Scientist: A phenylalanine sits on a loop at the binding site of our target, a bacterial adhesin, facing a 90-residue minibinder.

The target sequence is: MNLRNGSAAEGAGFNHVLDRHFNPSKNASQFTVTPNELKTILQSKEVVKTPVTRALQAEIKLPDGTTQIQARYVREVTLNSNIGIDKFSGSPTNVMTVLTDKYGNLVTTTPGVIK

The starting binder is: QSYFRSNESYYSPGDPRYTRAYLRYLERRYDEFRAAVGAGDLKKVDKIRRSGTAYIIVIDRFLASAPETAETRALRRARRRLRRALAAHR

How do they meet?

Colleague: Binder loop residues lie against that phenylalanine, target F22, and target P35. The binder's first helix meets target P24, and its second reaches target T32, I85 and G90. These structures and every effect we discuss are computed predictions, with nothing measured in a lab. Each candidate is made from, and compared with, the best design so far, which we call the template.

Scientist: What happens with S6→V/R28→N/I56→L in the binder?

Colleague: Predicted affinity falls. Loop residue S6 only grazes target N15, R28 in the first helix brushes target P24, and I56 in the second has no stable contact. The candidate cannot be placed reliably on the target, so its contacts are unknown, and no single swap can be blamed.

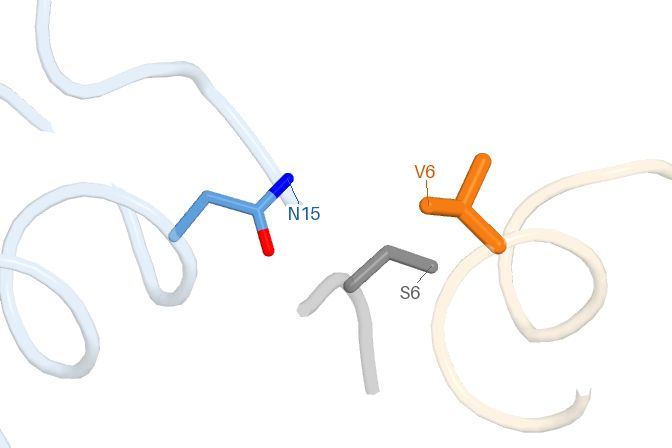
Binder S6→V near target N15, overlaid on the earlier pose, with the old side chain gray, the new one orange and the target residue blue. The close-ups each come from a single predicted structure, whose polar contacts are dashed; the discussion ignores those that don't recur across predictions.

Scientist: And Y10→F/I48→A?

Colleague: That pair underperforms in silico. Binder Y10, in the loop, rests against target F22, while I48 in the second helix makes no consistent contact. The candidate's placement is uncertain, and either swap could be responsible.

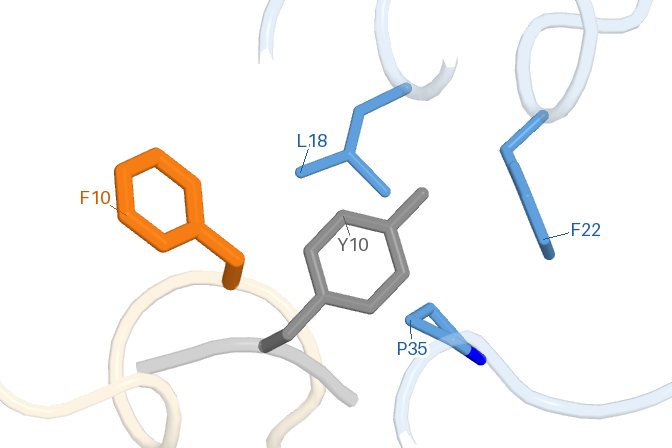
Binder Y10→F, overlaid on the earlier pose, with target L18, F22 and P35.

Scientist: What about Y10→F alone?

Colleague: It is predicted to diminish binding. Phenylalanine keeps the ring that meets target F22 and drops only the hydroxyl, yet no dependable arrangement emerges. The hydroxyl seems to matter in this template, though the contacts don't show why.

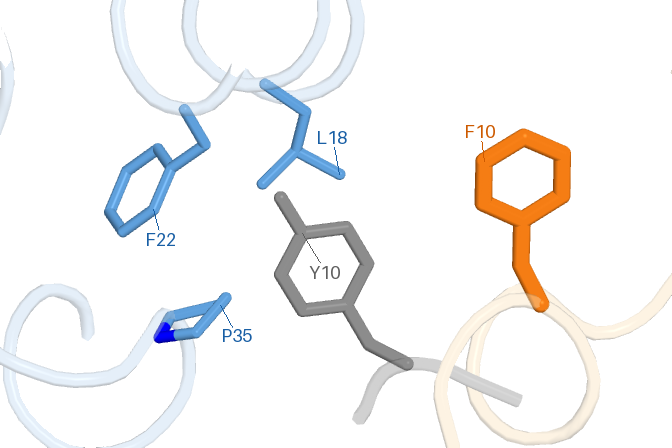
Binder Y10→F beside target L18, F22 and P35, superimposed on the earlier pose.

Scientist: How does Y25→R, in the first helix, fare?

Colleague: Predicted affinity is lower. Binder Y25 lies against target P24, and with arginine the docking becomes uncertain. Aromatic faces fit well against proline rings, so a flexible, charged chain is plausibly a poor substitute.

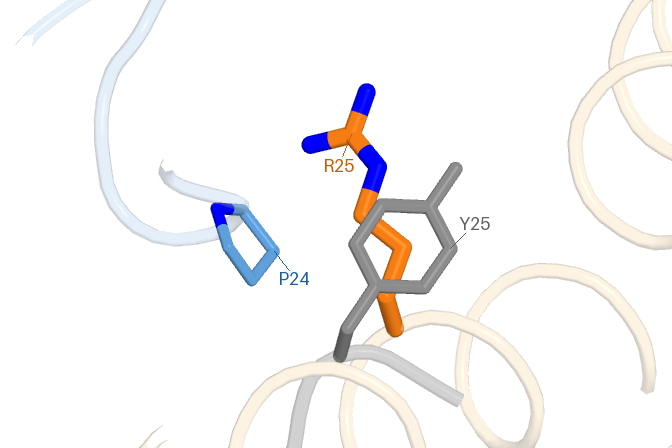
Binder Y25→R with target P24.

Scientist: What does F4→Y/Y11→F/R50→Y do?

Colleague: It is expected to hurt binding. In the binder loop, F4 has no regular partner and Y11 touches target P35. R50, in the second helix, hydrogen bonds to target S91 and the backbone of S89. Tyrosine would struggle to reproduce those bonds, but with three swaps and no trustworthy placement, that is only a possible cause.

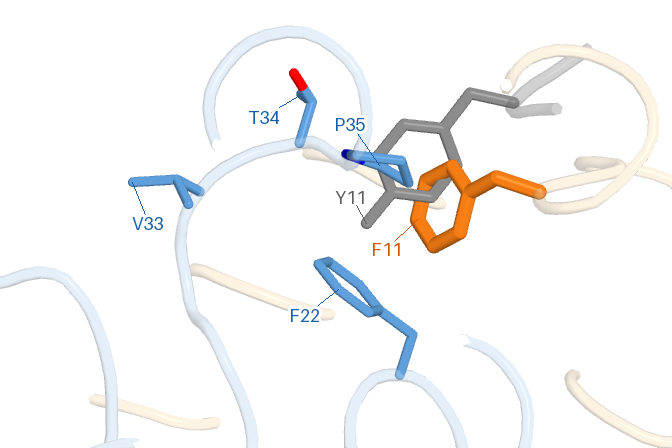
Binder Y11→F with target F22, V33, T34 and P35.

Scientist: And N7→T/Y11→E, both in the loop?

Colleague: This candidate underperforms in silico. In the template, binder N7 hydrogen bonds to target N5 and binder Y11 covers target P35; the new contacts are unresolved. Threonine may be too short for that bond, or glutamate's charge may suit the proline poorly.

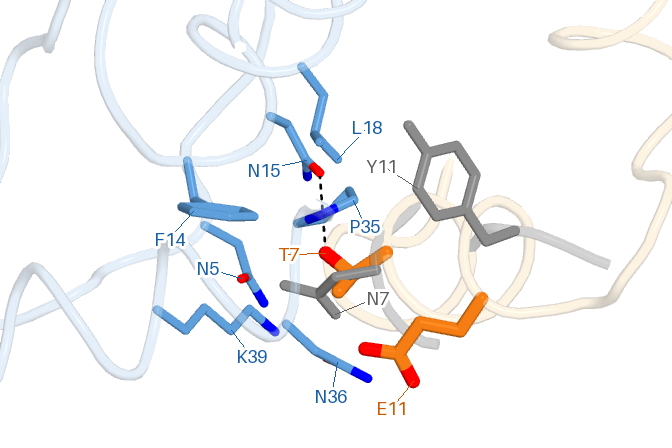
Binder N7→T/Y11→E with target residues including N5, F14, P35 and K39.

Scientist: What about R34→L, in the first helix?

Colleague: Predicted affinity rises, and this candidate replaces the starting design as the template. Neither side chain keeps contact with the target, so the interface doesn't explain the gain. Leucine might stabilize the binder's own fold.

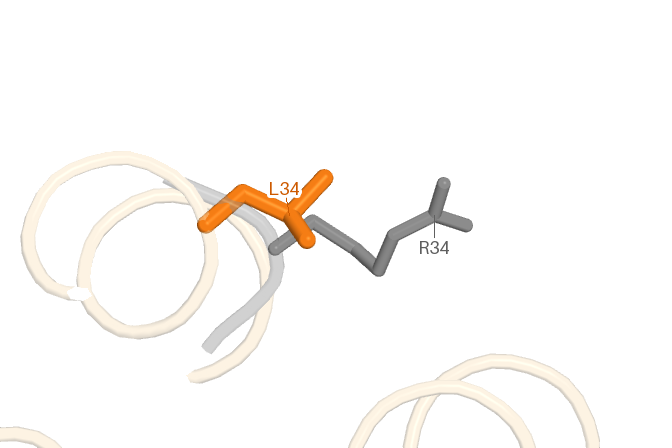
Binder R34→L, with no target residue close enough to be drawn.

Scientist: How does Y25→R do on this template?

Colleague: It is predicted to diminish binding. The binder gives up the ring lying against target P24 and has no clear docking position, consistent with that proline preferring an aromatic neighbor.

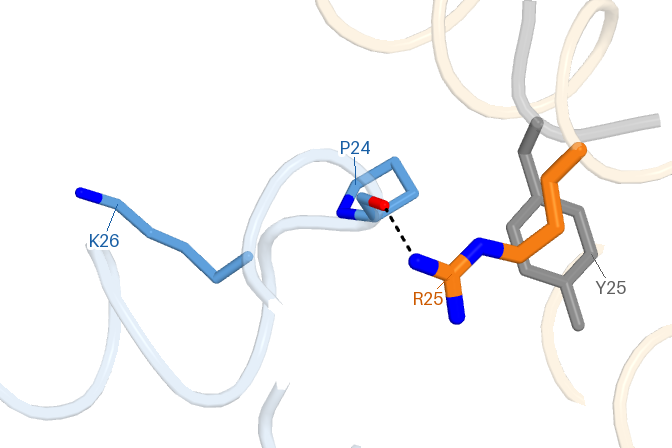
Binder Y25→R with target P24 and K26.

Scientist: And Y10→F here?

Colleague: Predicted affinity falls sharply. Binder Y10 touches both F22 and P35 of the target in this template, and without its hydroxyl the complex is poorly defined. The hydroxyl may help position the loop in this sequence.

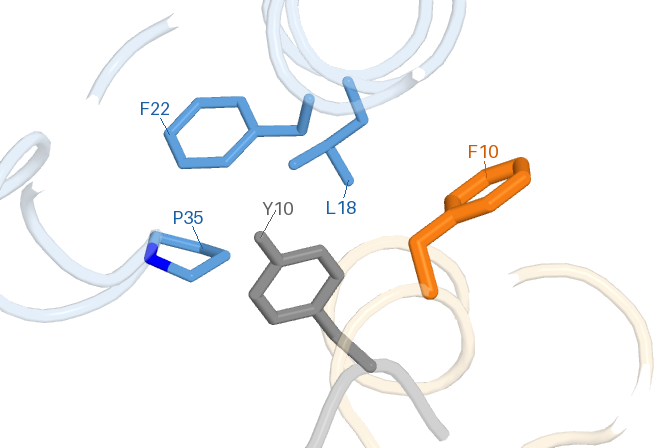
Binder Y10→F with target L18, F22 and P35.

Scientist: What comes of R5→N, in the loop?

Colleague: Predicted affinity is far lower. Binder R5 only skims target N15, L18 and D19, and the asparagine version cannot be positioned with confidence. Such light contacts hardly explain so large a loss, although attraction between arginine and the negative D19 may contribute.

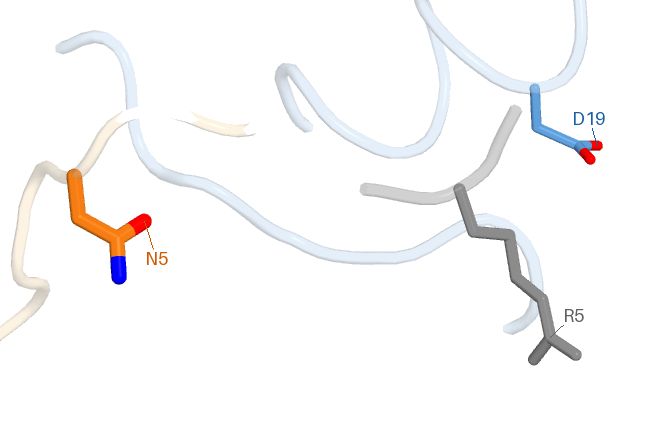
Binder R5→N, overlaid on the earlier pose, with target D19.

Scientist: What about Y10→F/R61→N?

Colleague: The pair is expected to hurt binding. Besides altering the ring beside target F22 and P35, it removes a second-helix arginine that hydrogen bonds to the backbone of target T32 and forms a salt bridge with target E37. Short, neutral asparagine cannot make that bridge. Still, the new placement is unreliable and Y10→F is unfavorable alone here, so the effect of R61→N is unknown.

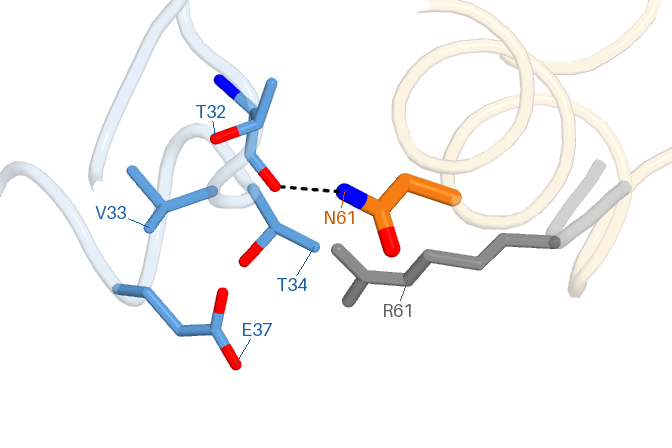
Binder R61→N with target T32, V33, T34 and E37.

Scientist: And Y11→Q/R29→K?

Colleague: It outperforms the template in silico, and both swaps carry forward. Binder Y11 touches target T34 and P35, while Q11 retains only P35. Position 29, in the first helix, has no lasting contact either way. Elsewhere, binder Y10 gains target L18 and binder R61 gains target T34. Neutral glutamine may let its neighbors settle differently, but neither swap can take the credit alone.

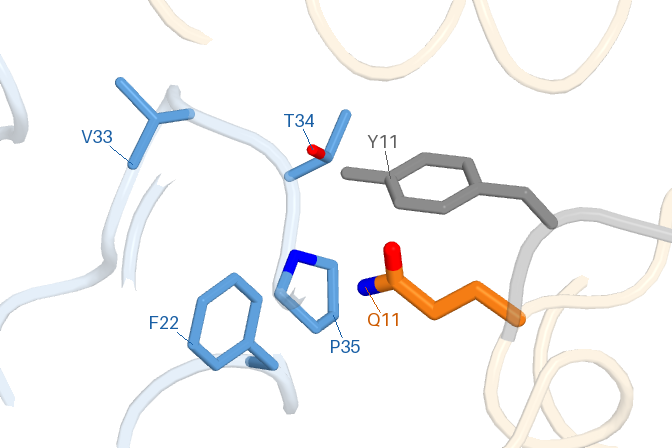
Binder Y11→Q with target F22, V33, T34 and P35.

Scientist: What does R5→S/Y10→F do?

Colleague: It is predicted to diminish binding greatly. In this template, binder R5 lightly brushes target N5 and K39, and binder Y10 leans on target L18. The candidate finds no convincing fit. Both replacements of R5 accompany large losses, suggesting that its length or charge matters, although Y10→F could account for this one.

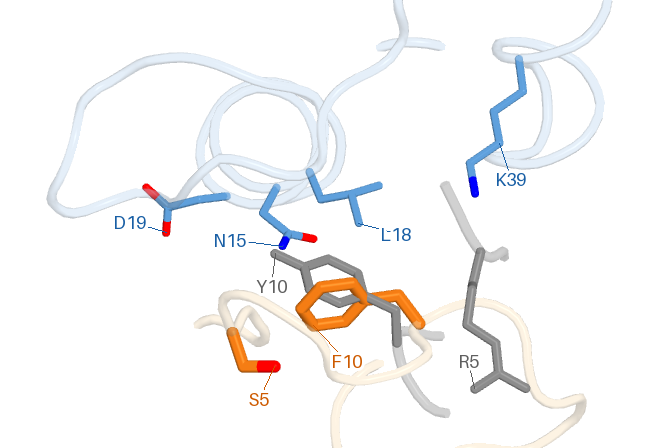
Binder R5→S/Y10→F with target N15, L18, D19 and K39.

Scientist: How about Y55→S, in the second helix?

Colleague: Predicted affinity falls steeply. Binder Y55 spans target P24, Q30 and I85, linking parts of the site that are far apart in sequence. With serine the binding geometry is unsettled, probably because so small a side chain cannot fill that space.

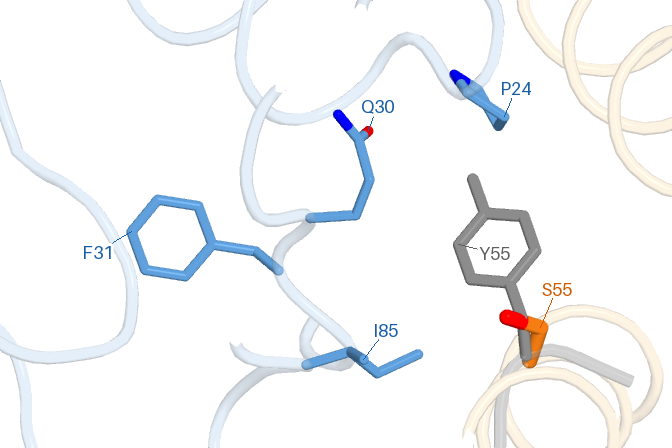
Binder Y55→S with target P24, Q30, F31 and I85.

Scientist: And Y25→R, with Q11 and K29 in place?

Colleague: It underperforms in silico by a wide margin. Binder Y25 still sits against target P24, and arginine again leaves the complex uncertain. The same direction on three templates strengthens the case for a ring here.

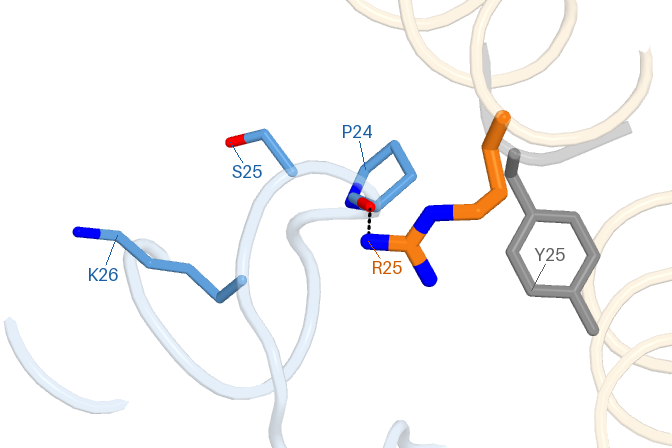
Binder Y25→R with target P24, S25 and K26.

Scientist: What happens with Y10→F/Q11→Y/I57→K?

Colleague: Predicted affinity is higher, and this becomes the template. Binder F10 keeps the contact with target L18, Y11 keeps the one with target P35, and position 57 in the second helix has no steady partner before or after. Binder Y3 picks up target R4, while binder R61 loses target T34.

So the hydroxyl at position 10 is dispensable in some settings. This candidate differs from the sharply unfavorable Y10→F on the R34→L template only by K29 and K57. Those lysines may alter how the binder folds or sits, but the contacts don't explain the reversal.

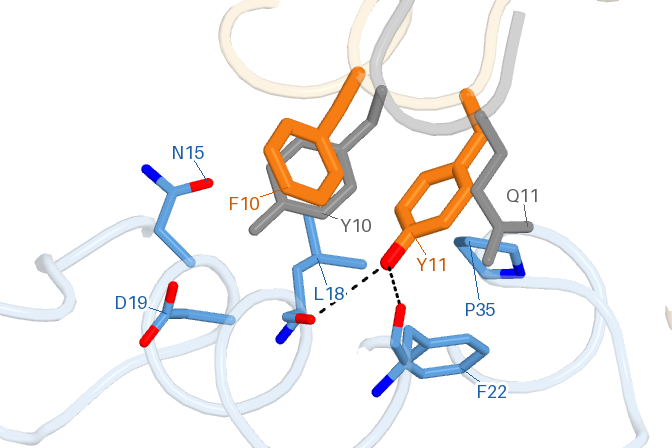
Binder Y10→F/Q11→Y with target N15, L18, D19, F22 and P35.

Scientist: And S12→L/A21→F?

Colleague: The pair is predicted to boost binding and is kept. Loop position 12 makes no stable target contact with either side chain. In the first helix, binder A21 touches only target P24, whereas F21 reaches target F22 as well. The binder also shifts: its S2 hydrogen bonds to target D19, and its Y3 moves from target R4 to N23 and P24. Binder N7 leaves target F14, and binder Y11 leaves target P35. A larger ring covering both phenylalanine and proline is an appealing explanation, but A21→F is not isolated.

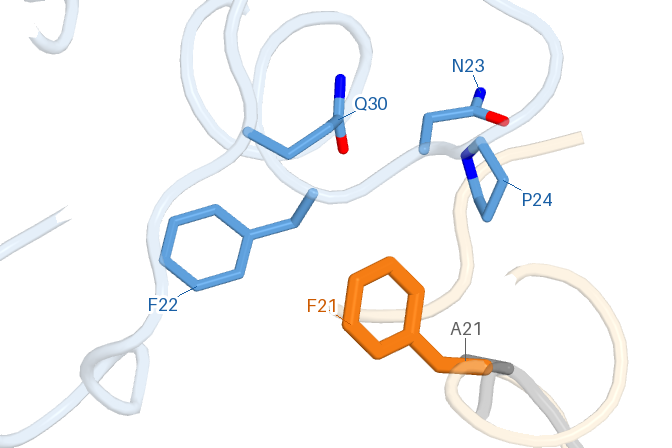
Binder A21→F with target F22, N23, P24 and Q30, the old binder overlaid on the new pose.

Scientist: Which design comes out best overall?

Colleague: That one, with predicted affinity far higher than the start and a confidently modelled interface. It carries Y10→F/S12→L/A21→F/R29→K/R34→L/I57→K, with position 11 back at tyrosine.

Its sequence is: QSYFRSNESFYLPGDPRYTRFYLRYLERKYDEFLAAVGAGDLKKVDKIRRSGTAYIKVIDRFLASAPETAETRALRRARRRLRRALAAHR

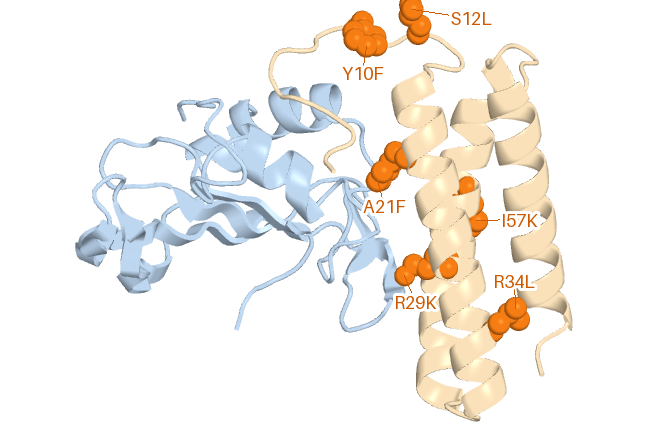
The final complex, with the target pale blue, the binder pale orange and side chains that differ from the start as orange spheres.

Scientist: So what does this target want from a binder?

Colleague: The predictions favor aromatic rings around target F22 and P24. In the final model, binder F21 touches both, and binder Y3, Y25, R24 and R28 also surround the proline. Binder F4 lies against target L18, F22 and P35, and binder Y18 against target T34 and P35. On the second helix, they favor a large side chain at 55, where tyrosine now meets target T32 and I85 and hydrogen bonds to the backbone of target F31. Small binder residues S51 and A54 sit close to target G90 and P92, respectively.

Polar groups complete the fit, with hydrogen bonds from binder S2 to target D19, binder S6 to target N5 and N15, and binder R50 to the backbone of target S89. Many of these roles rest on the modelled structure alone.

The clearest things to avoid are arginine at binder position 25, serine at 55 and asparagine in place of R5. Removing the hydroxyl at 10 is risky and depends on the rest of the sequence. The predictions also favor leucine at 34, so positions without a steady target contact deserve attention too.